# Reading a Nanobody Interface, One Edit at a Time

The target is a fibronectin type-III domain-containing protein from Endopterygota, the insects that undergo complete metamorphosis. Domains of this family are small, compact sandwiches of β-strands, and the sequence below may be one domain of a longer protein.

Target sequence: MQNGPLPGPPTNVRVSEITATSVRLTWSYNEPEDLQYYVIQFKPKHANQAFSEISGIITMFYSVRNLSPYTEYEMYVIAVNNIGRGPPSAPAVVTTGETGTKS

The site discussed here combines strand and loop residues. The strands supply Arg24, Gln36, Tyr37, Ser55, Gly56, Ile57, Phe61, Tyr62, Ser63 and Arg65. The loops supply Glu31, Pro32, Glu33, Leu35, Ile58, Thr59 and Asn82. It is a mixed surface, with greasy and aromatic side chains in the company of acidic glutamates and basic arginines.

The binder is a nanobody, a single antibody domain of 121 residues that usually binds through three loops, CDR1, CDR2 and CDR3. Its residues are numbered sequentially along the chain, not by an antibody scheme.

Starting binder sequence: QVQLQESGGGLVQAGGSLRLSCAASGRFGRIDAMGWFRQAPGTEREFVAAIRWSGGSTYYADSVKGRFTISIDKAKNTVYLQMNSLKPEDTAVYYCAAAIETSSGEYDQYWGQGTQVTVSS

Every structure here was modelled, and the effect of each edit on binding was likewise worked out by computation, not measured. Whether any of these designs binds in reality is unknown. Each mutant was compared with the reference, meaning the best design so far. The first reference was the starting design, whose placement on the target could not be modelled with confidence, so no contacts could be assigned to it.

## 1. Mutant E106I

Glu106 of the binder sat in CDR3, and this edit replaced its acidic side chain with a greasy, branched one. With no reliable placement, its partners on the target were unknown.

Computed binding stayed about level, and the reference was kept. The mutant could not be placed reliably either. Losing the negative charge carried no visible penalty in this background, and no contacts were available to explain why.

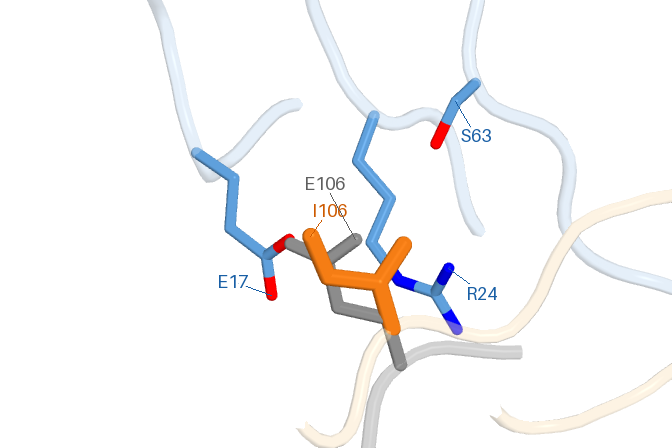
Close-up of E106I, with the old side chain in gray, the new one in orange and target residues Glu17, Arg24 and Ser63 in blue. In every panel, a dashed line is a polar contact in that particular model; the text goes by what most predictions agree on, which may be fewer bonds.

## 2. Mutant A33W

Ala33 lay in CDR1. The edit exchanged its single methyl group for tryptophan, the largest side chain available. What the alanine touched was again unknown.

Computed binding went down, so the reference did not change. The model gave no dependable contacts for Trp33. One possible reason is size: a large ring system may not have fitted where an alanine had been.

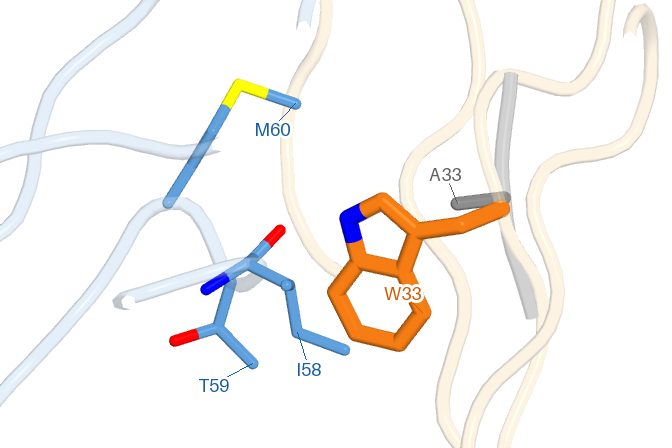
Close-up of A33W, with the old binder laid onto the new pose and target residues Ile58, Thr59 and Met60 drawn.

## 3. Mutant Q109N

Gln109 was near the end of CDR3. Asparagine has the same amide group on a side chain one carbon shorter, so the edit altered reach more than chemistry. No contact of the glutamine was known.

Computed binding dropped, and the reference stayed in place. The new residue's contacts were also unresolved. Since the amide was retained, the shorter reach is a reasonable suspect, though only an inference.

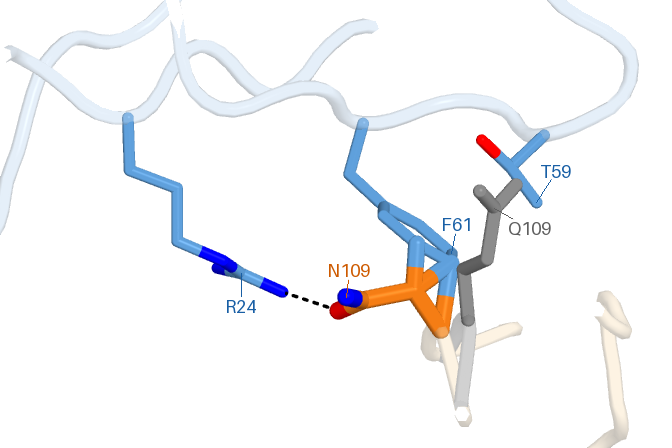
Close-up of Q109N, with the old binder laid onto the new pose and target residues Arg24, Thr59 and Phe61 drawn.

## 4. Mutant A33V

This edit returned to Ala33 in CDR1, still without known contacts, and made a far smaller change than tryptophan: valine is only slightly bulkier and equally nonpolar.

Computed binding was essentially unchanged, and the reference was retained. Val33 had no trustworthy contacts in the model. Set beside A33W, the result fits the idea that this position tolerated a little extra bulk but not a lot.

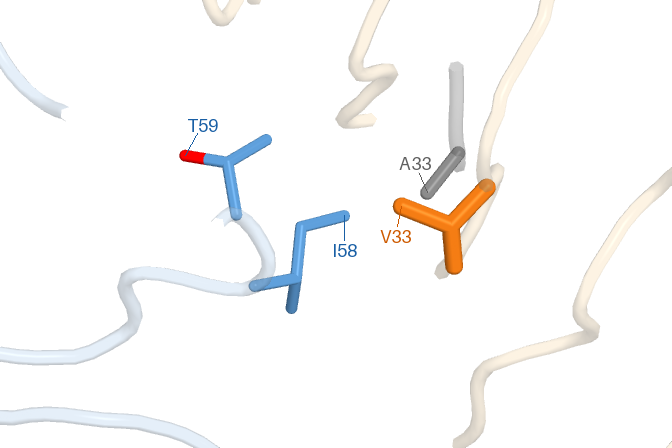
Close-up of A33V, with target residues Ile58 and Thr59 drawn.

## 5. Mutant Y59F

Tyr59 belonged to CDR2. Changing it to phenylalanine kept the aromatic ring and removed only the hydroxyl group. The tyrosine's partners had not been established.

Computed binding barely moved, so the reference carried on. No contacts could be read for Phe59. In this background the hydroxyl did not appear to matter much, which would be understandable if the ring did most of the work.

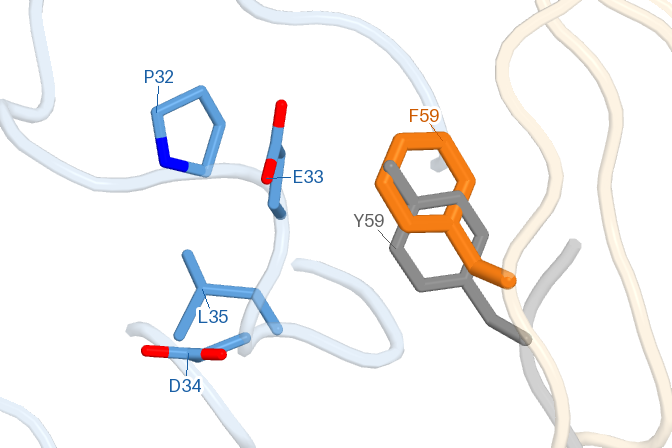
Close-up of Y59F, with target residues Pro32, Glu33, Asp34 and Leu35 drawn.

## 6. Mutant G35S

Gly35, at the end of CDR1, had no side chain at all. Serine added a small polar one. Nothing was known of the glycine's surroundings on the target.

Computed binding fell, and the edit was not carried forward. The serine's contacts were likewise undetermined. Perhaps even a small polar side chain was unwelcome here, but without a dependable pose that remains a guess.

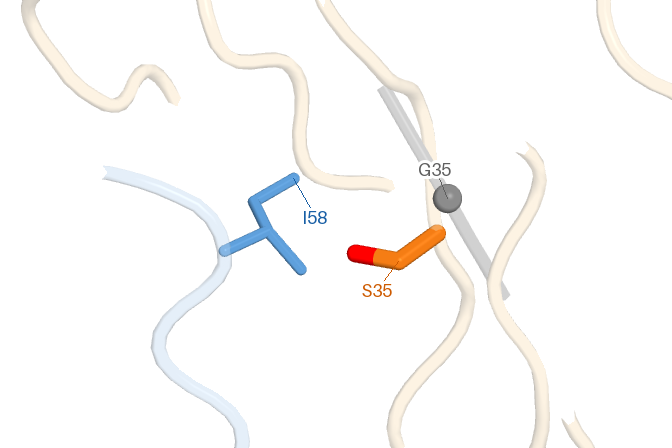
Close-up of G35S, with target residue Ile58 drawn.

## 7. Mutant Y107P, D108W

Two neighbors in CDR3 changed together. Tyr107 became proline, which is rigid and lacks the backbone NH, and Asp108 became tryptophan, trading a negative charge for a large aromatic group. Neither original residue had a known partner.

Computed binding went down, leaving the reference as it was. Neither new residue could be placed with confidence. The pair altered backbone freedom, charge and size all at once, so the loss cannot be assigned to one edit.

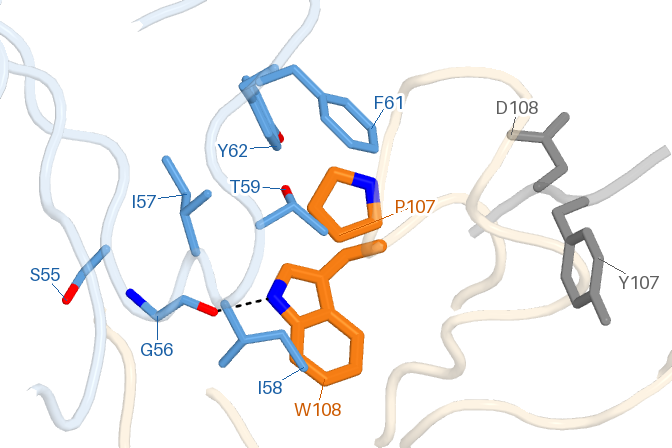
Close-up of Y107P and D108W, with the old binder laid onto the new pose and target residues Ser55, Gly56, Ile57, Ile58, Thr59, Phe61 and Tyr62 drawn.

## 8. Mutant A99G

Ala99 sat early in CDR3. Glycine removed its methyl group, leaving no side chain. The alanine had no assigned contact.

Computed binding went up by a large margin, and A99G became the new reference. The model could now place the residue: Gly99 lay close to the target's Thr59, with only slight contact. That touch is too small to account for the gain. Less bulk at this point may have let the loop settle better, but this is an inference.

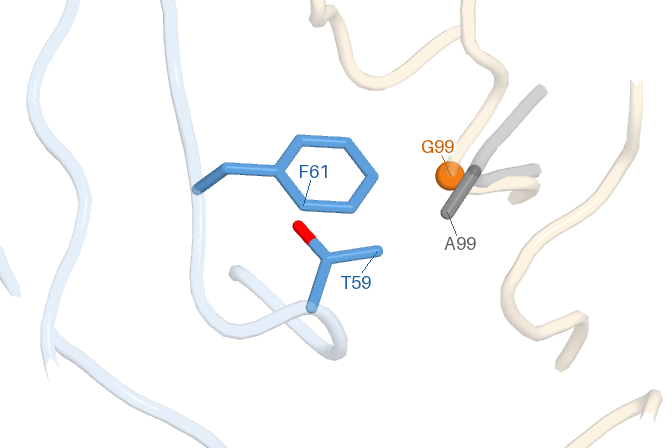
Close-up of A99G, with target residues Thr59 and Phe61 drawn.

## 9. Mutant G99L

The same position was edited again, this time from glycine to leucine, a much larger greasy side chain. In the reference, Gly99 just grazed Thr59.

Computed binding went down sharply, and the reference kept its glycine. The confident placement vanished, so Leu99 had no contacts to report. The likely reason is bulk: there seemed to be little spare room beside Thr59.

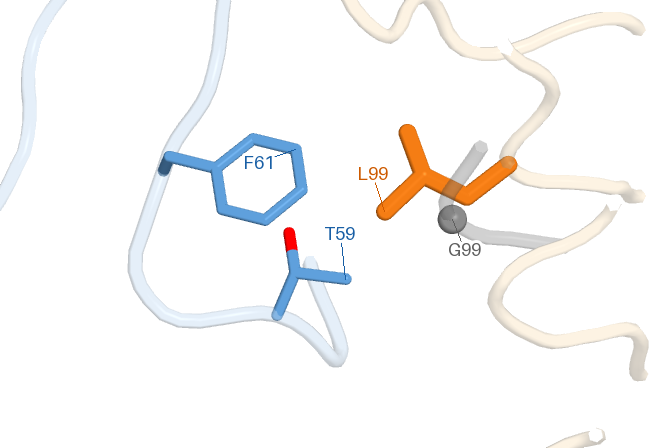
Close-up of G99L, with target residues Thr59 and Phe61 drawn.

## 10. Mutant E106P, Y107R

This double mutant changed two adjacent CDR3 residues whose roles were now visible. Glu106 formed a salt bridge with the target's Arg65. Tyr107 packed against Arg24 and Phe61, while its backbone hydrogen-bonded to Ser63.

Computed binding came out about even, and neither edit was carried forward. Pro106 rested against Glu17 and Arg24. Arg107 still packed on Phe61 and made a backbone hydrogen bond to Arg24, but its positive charge sat near that of Arg24. The Arg65 salt bridge and the Ser63 bonds were gone, as was the packing of the binder's Asp32 on Thr59. New and lost contacts may roughly have offset each other.

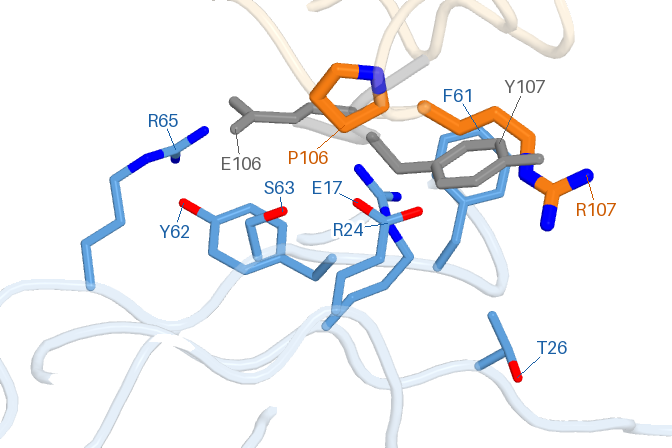
Close-up of Y107R and E106P, with target residues Glu17, Arg24, Thr26, Phe61, Tyr62, Ser63 and Arg65 drawn.

## 11. Mutant Y107L

Here Tyr107 changed alone, to leucine, which is nonpolar and smaller and has no ring. The tyrosine's starting contacts were those just described: packing on Arg24 and Phe61, plus backbone hydrogen bonding to Ser63.

Computed binding rose by a large margin, making Y107L part of the reference. Leu107 still packed on Arg24 and Phe61 and kept a backbone hydrogen bond to Ser63. Elsewhere, Tyr59 now packed on Leu35, while the backbones of Tyr60 and Gly105 hydrogen-bonded to Asn82 and Arg24. Since the contacts at 107 itself hardly changed, the gain may have come partly from these other places.

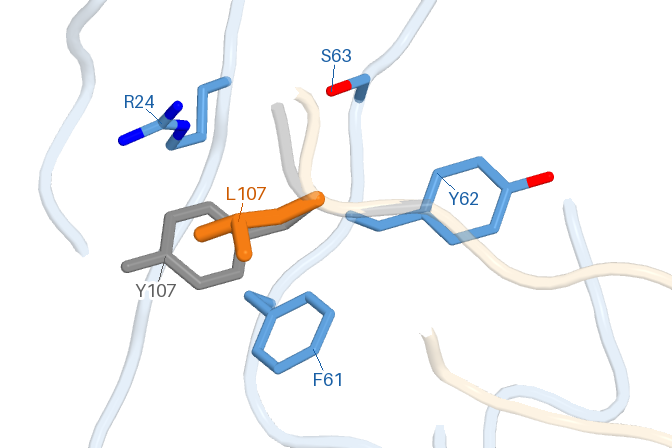
Close-up of Y107L, with target residues Arg24, Phe61, Tyr62 and Ser63 drawn.

## 12. Mutant G35I, A50F

Gly35 in CDR1 became isoleucine, and Ala50 in CDR2 became phenylalanine. Both original residues were small, and both made only light contact with the target's Ile58.

Computed binding collapsed, and the reference was unchanged. Neither new side chain could be placed reliably. Two bulky groups near Ile58 probably crowded the interface, though the mutant does not show whether one or both were to blame.

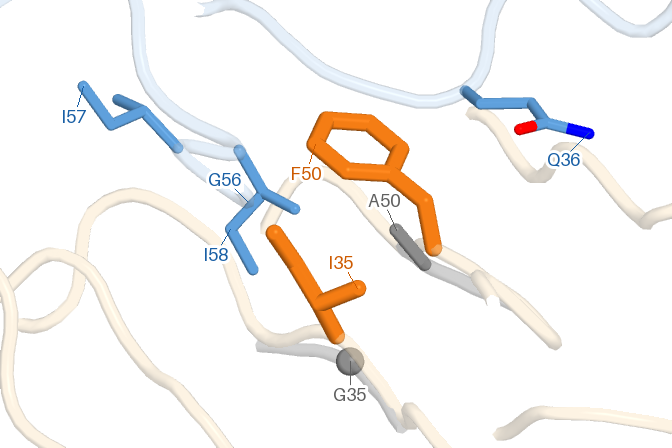
Close-up of A50F and G35I, with the variant laid onto the earlier design's pose and target residues Gln36, Gly56, Ile57 and Ile58 drawn.

## 13. Mutant Y59S, E106R

Tyr59 in CDR2 hydrogen-bonded to Glu31 and packed on Glu31, Glu33 and Leu35. Serine is much smaller and has no ring. In CDR3, Glu106 held its salt bridge with Arg65, and arginine reversed its charge.

Computed binding went down by a wide margin, so both original residues stayed. Ser59 made only slight contact with Leu35 and Gln36. Arg106 formed a salt bridge with Glu17 but lay near the like charges of Arg24 and Arg65. Other contacts shifted too: the binder's Arg52 lost its salt bridge with Glu31, and Asp62 its hydrogen bond to Asn82. The lost ring and the reversed charge are both plausible causes, and this pair cannot separate them.

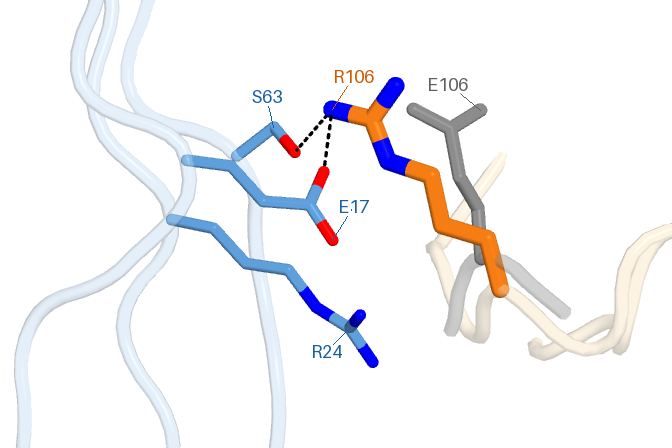
Close-up of E106R, with the old binder laid onto the new pose and target residues Glu17, Arg24 and Ser63 drawn.

## 14. Mutant G99L

Leucine was tried once more at position 99, now with Leu107 present in the reference. Gly99 made slight contact with Thr59 and Phe61.

Computed binding again fell steeply, and glycine was kept. As before, the mutant had no dependable placement. The repeat suggests that the problem of bulk at position 99 did not depend on having tyrosine at 107.

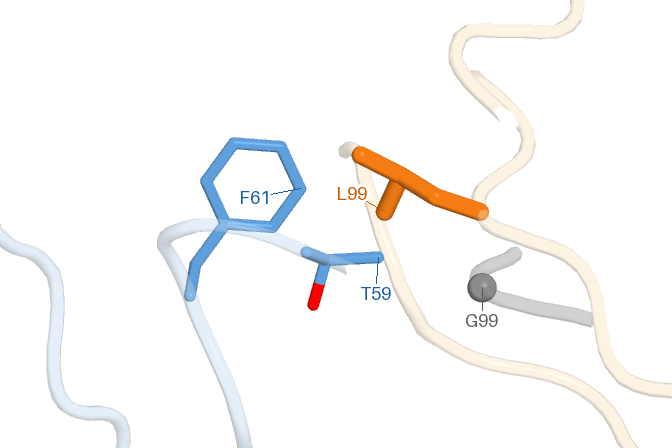
Close-up of G99L, with target residues Thr59 and Phe61 drawn.

## 15. Mutant F28T, D32Y

Both edits fell in CDR1. Phe28, which had no lasting contact with the target, became threonine, smaller and more polar. Asp32, which packed on Thr59 and Phe61, became tyrosine, exchanging a negative charge for an aromatic ring.

Computed binding went up, and the pair joined the reference. Thr28 still made no lasting contact, while Tyr32 packed on Phe61 and no longer on Thr59. An aromatic residue suits an aromatic neighbor, so Tyr32 is a plausible contributor. F28T was never tested alone, however, and its share is unknown.

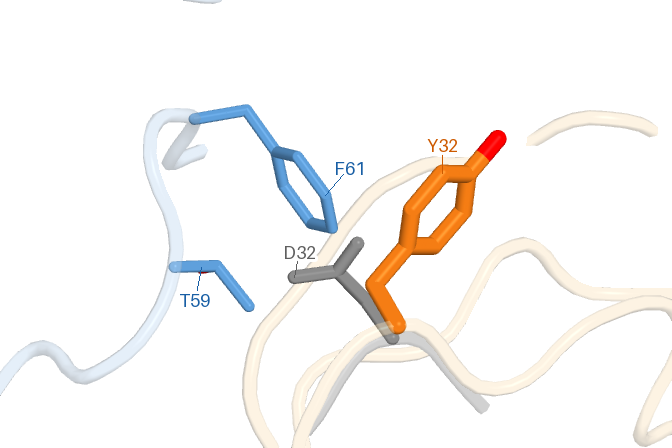
Close-up of D32Y, with target residues Thr59 and Phe61 drawn.

## 16. Mutant Y59S, G99W

Tyr59 kept its hydrogen bond to Glu31 and its packing on Glu31, Glu33 and Leu35 in the reference, and serine would remove the ring. Gly99 lightly touched Thr59 and Phe61, and tryptophan would put a very large side chain there.

Computed binding dropped heavily, and neither edit was kept. No reliable contacts remained for either residue. The bulk at 99 agrees with the leucine results, but losing the tyrosine may also have contributed.

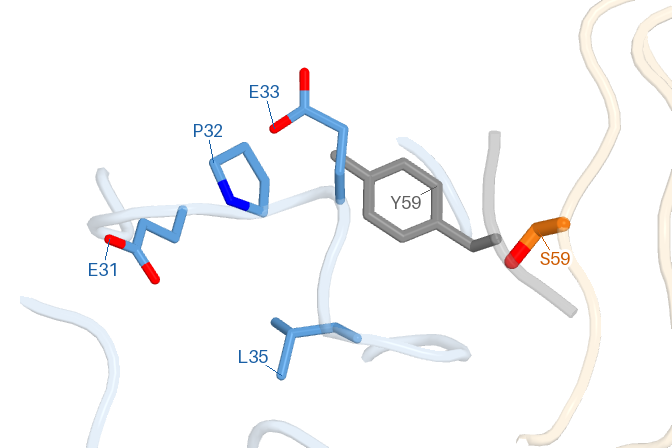
Close-up of Y59S, with target residues Glu31, Pro32, Glu33 and Leu35 drawn.

## 17. Mutant Y59W

Only Tyr59 changed here, to the larger aromatic tryptophan. The tyrosine still hydrogen-bonded to Glu31 and packed on Glu31, Glu33 and Leu35.

Computed binding went far down, and the reference kept Tyr59. Trp59 packed on Leu35 and its side chain hydrogen-bonded to that residue's backbone, but the contacts with Glu31 and Glu33 disappeared. Aromatic character alone was evidently not enough in the model. The larger ring system may simply have fitted this spot less well.

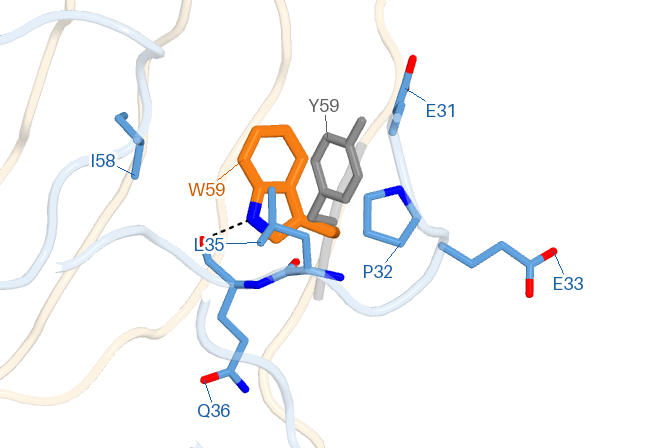
Close-up of Y59W, with target residues Glu31, Pro32, Glu33, Leu35, Gln36 and Ile58 drawn.

## The final design

The best design overall was the reference that emerged from mutant 15. It carried F28T, D32Y, A99G and Y107L, and its computed binding was far above that of the starting design. Its interface was modelled with confidence.

Final binder sequence: QVQLQESGGGLVQAGGSLRLSCAASGRTGRIYAMGWFRQAPGTEREFVAAIRWSGGSTYYADSVKGRFTISIDKAKNTVYLQMNSLKPEDTAVYYCAAGIETSSGELDQYWGQGTQVTVSS

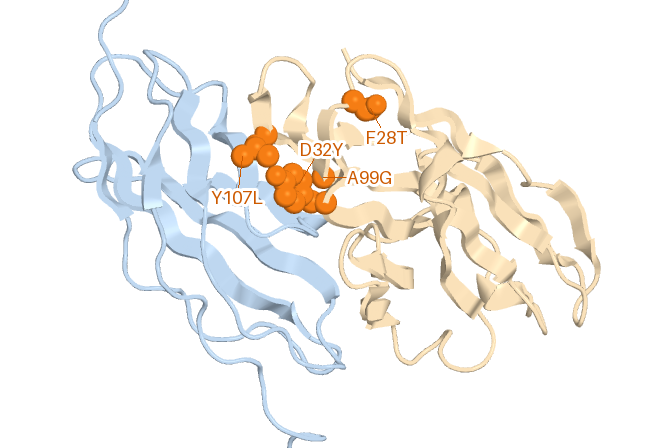
The whole final complex, with the target in pale blue, the binder in pale orange and the side chains that differ from the start as orange spheres.

## What this target wants from a binder

The predictions favor a nonpolar center with charged and polar contacts around it. Near Phe61 and Arg24, they favor leucine at binder position 107. Tyrosine at 32 also packs on Phe61, although its benefit was seen only together with F28T.

Position 99 should stay very small. Glycine improved on alanine, while leucine failed twice and tryptophan failed in a pair. Around Ile58, small residues look safest at 33 and 35. Valine at 33 was tolerated, but tryptophan was not. At 35 serine was worse, and isoleucine failed alongside A50F.

Position 59 favors tyrosine, which reaches Glu31, Glu33 and Leu35. Tryptophan was much worse, and serine failed in two pairs. Phenylalanine was level, but only in the starting background, so the value of the hydroxyl remains open.

Gln109 is worth keeping: its side chain hydrogen-bonds to the backbones of Gly56 and Ile58, and the shorter asparagine did worse. Charge pairing also looks useful. In the final model, Arg52 pairs with Glu31 and Asp108 with Arg65, though neither was tested alone. An acid at 106 seems helpful at most, since isoleucine was level at the start and proline was level in a pair. Arginine there, near Arg24 and Arg65, is a risk, though it was tried only with Y59S.

Framework residues contribute as well. Phe37 and Phe47 pack around Tyr37, and Asp62 hydrogen-bonds to Asn82. None of these was edited, so keeping them is the cautious choice. Above all, the predictions advise against adding bulk where the binder already sits close to Thr59 and Ile58.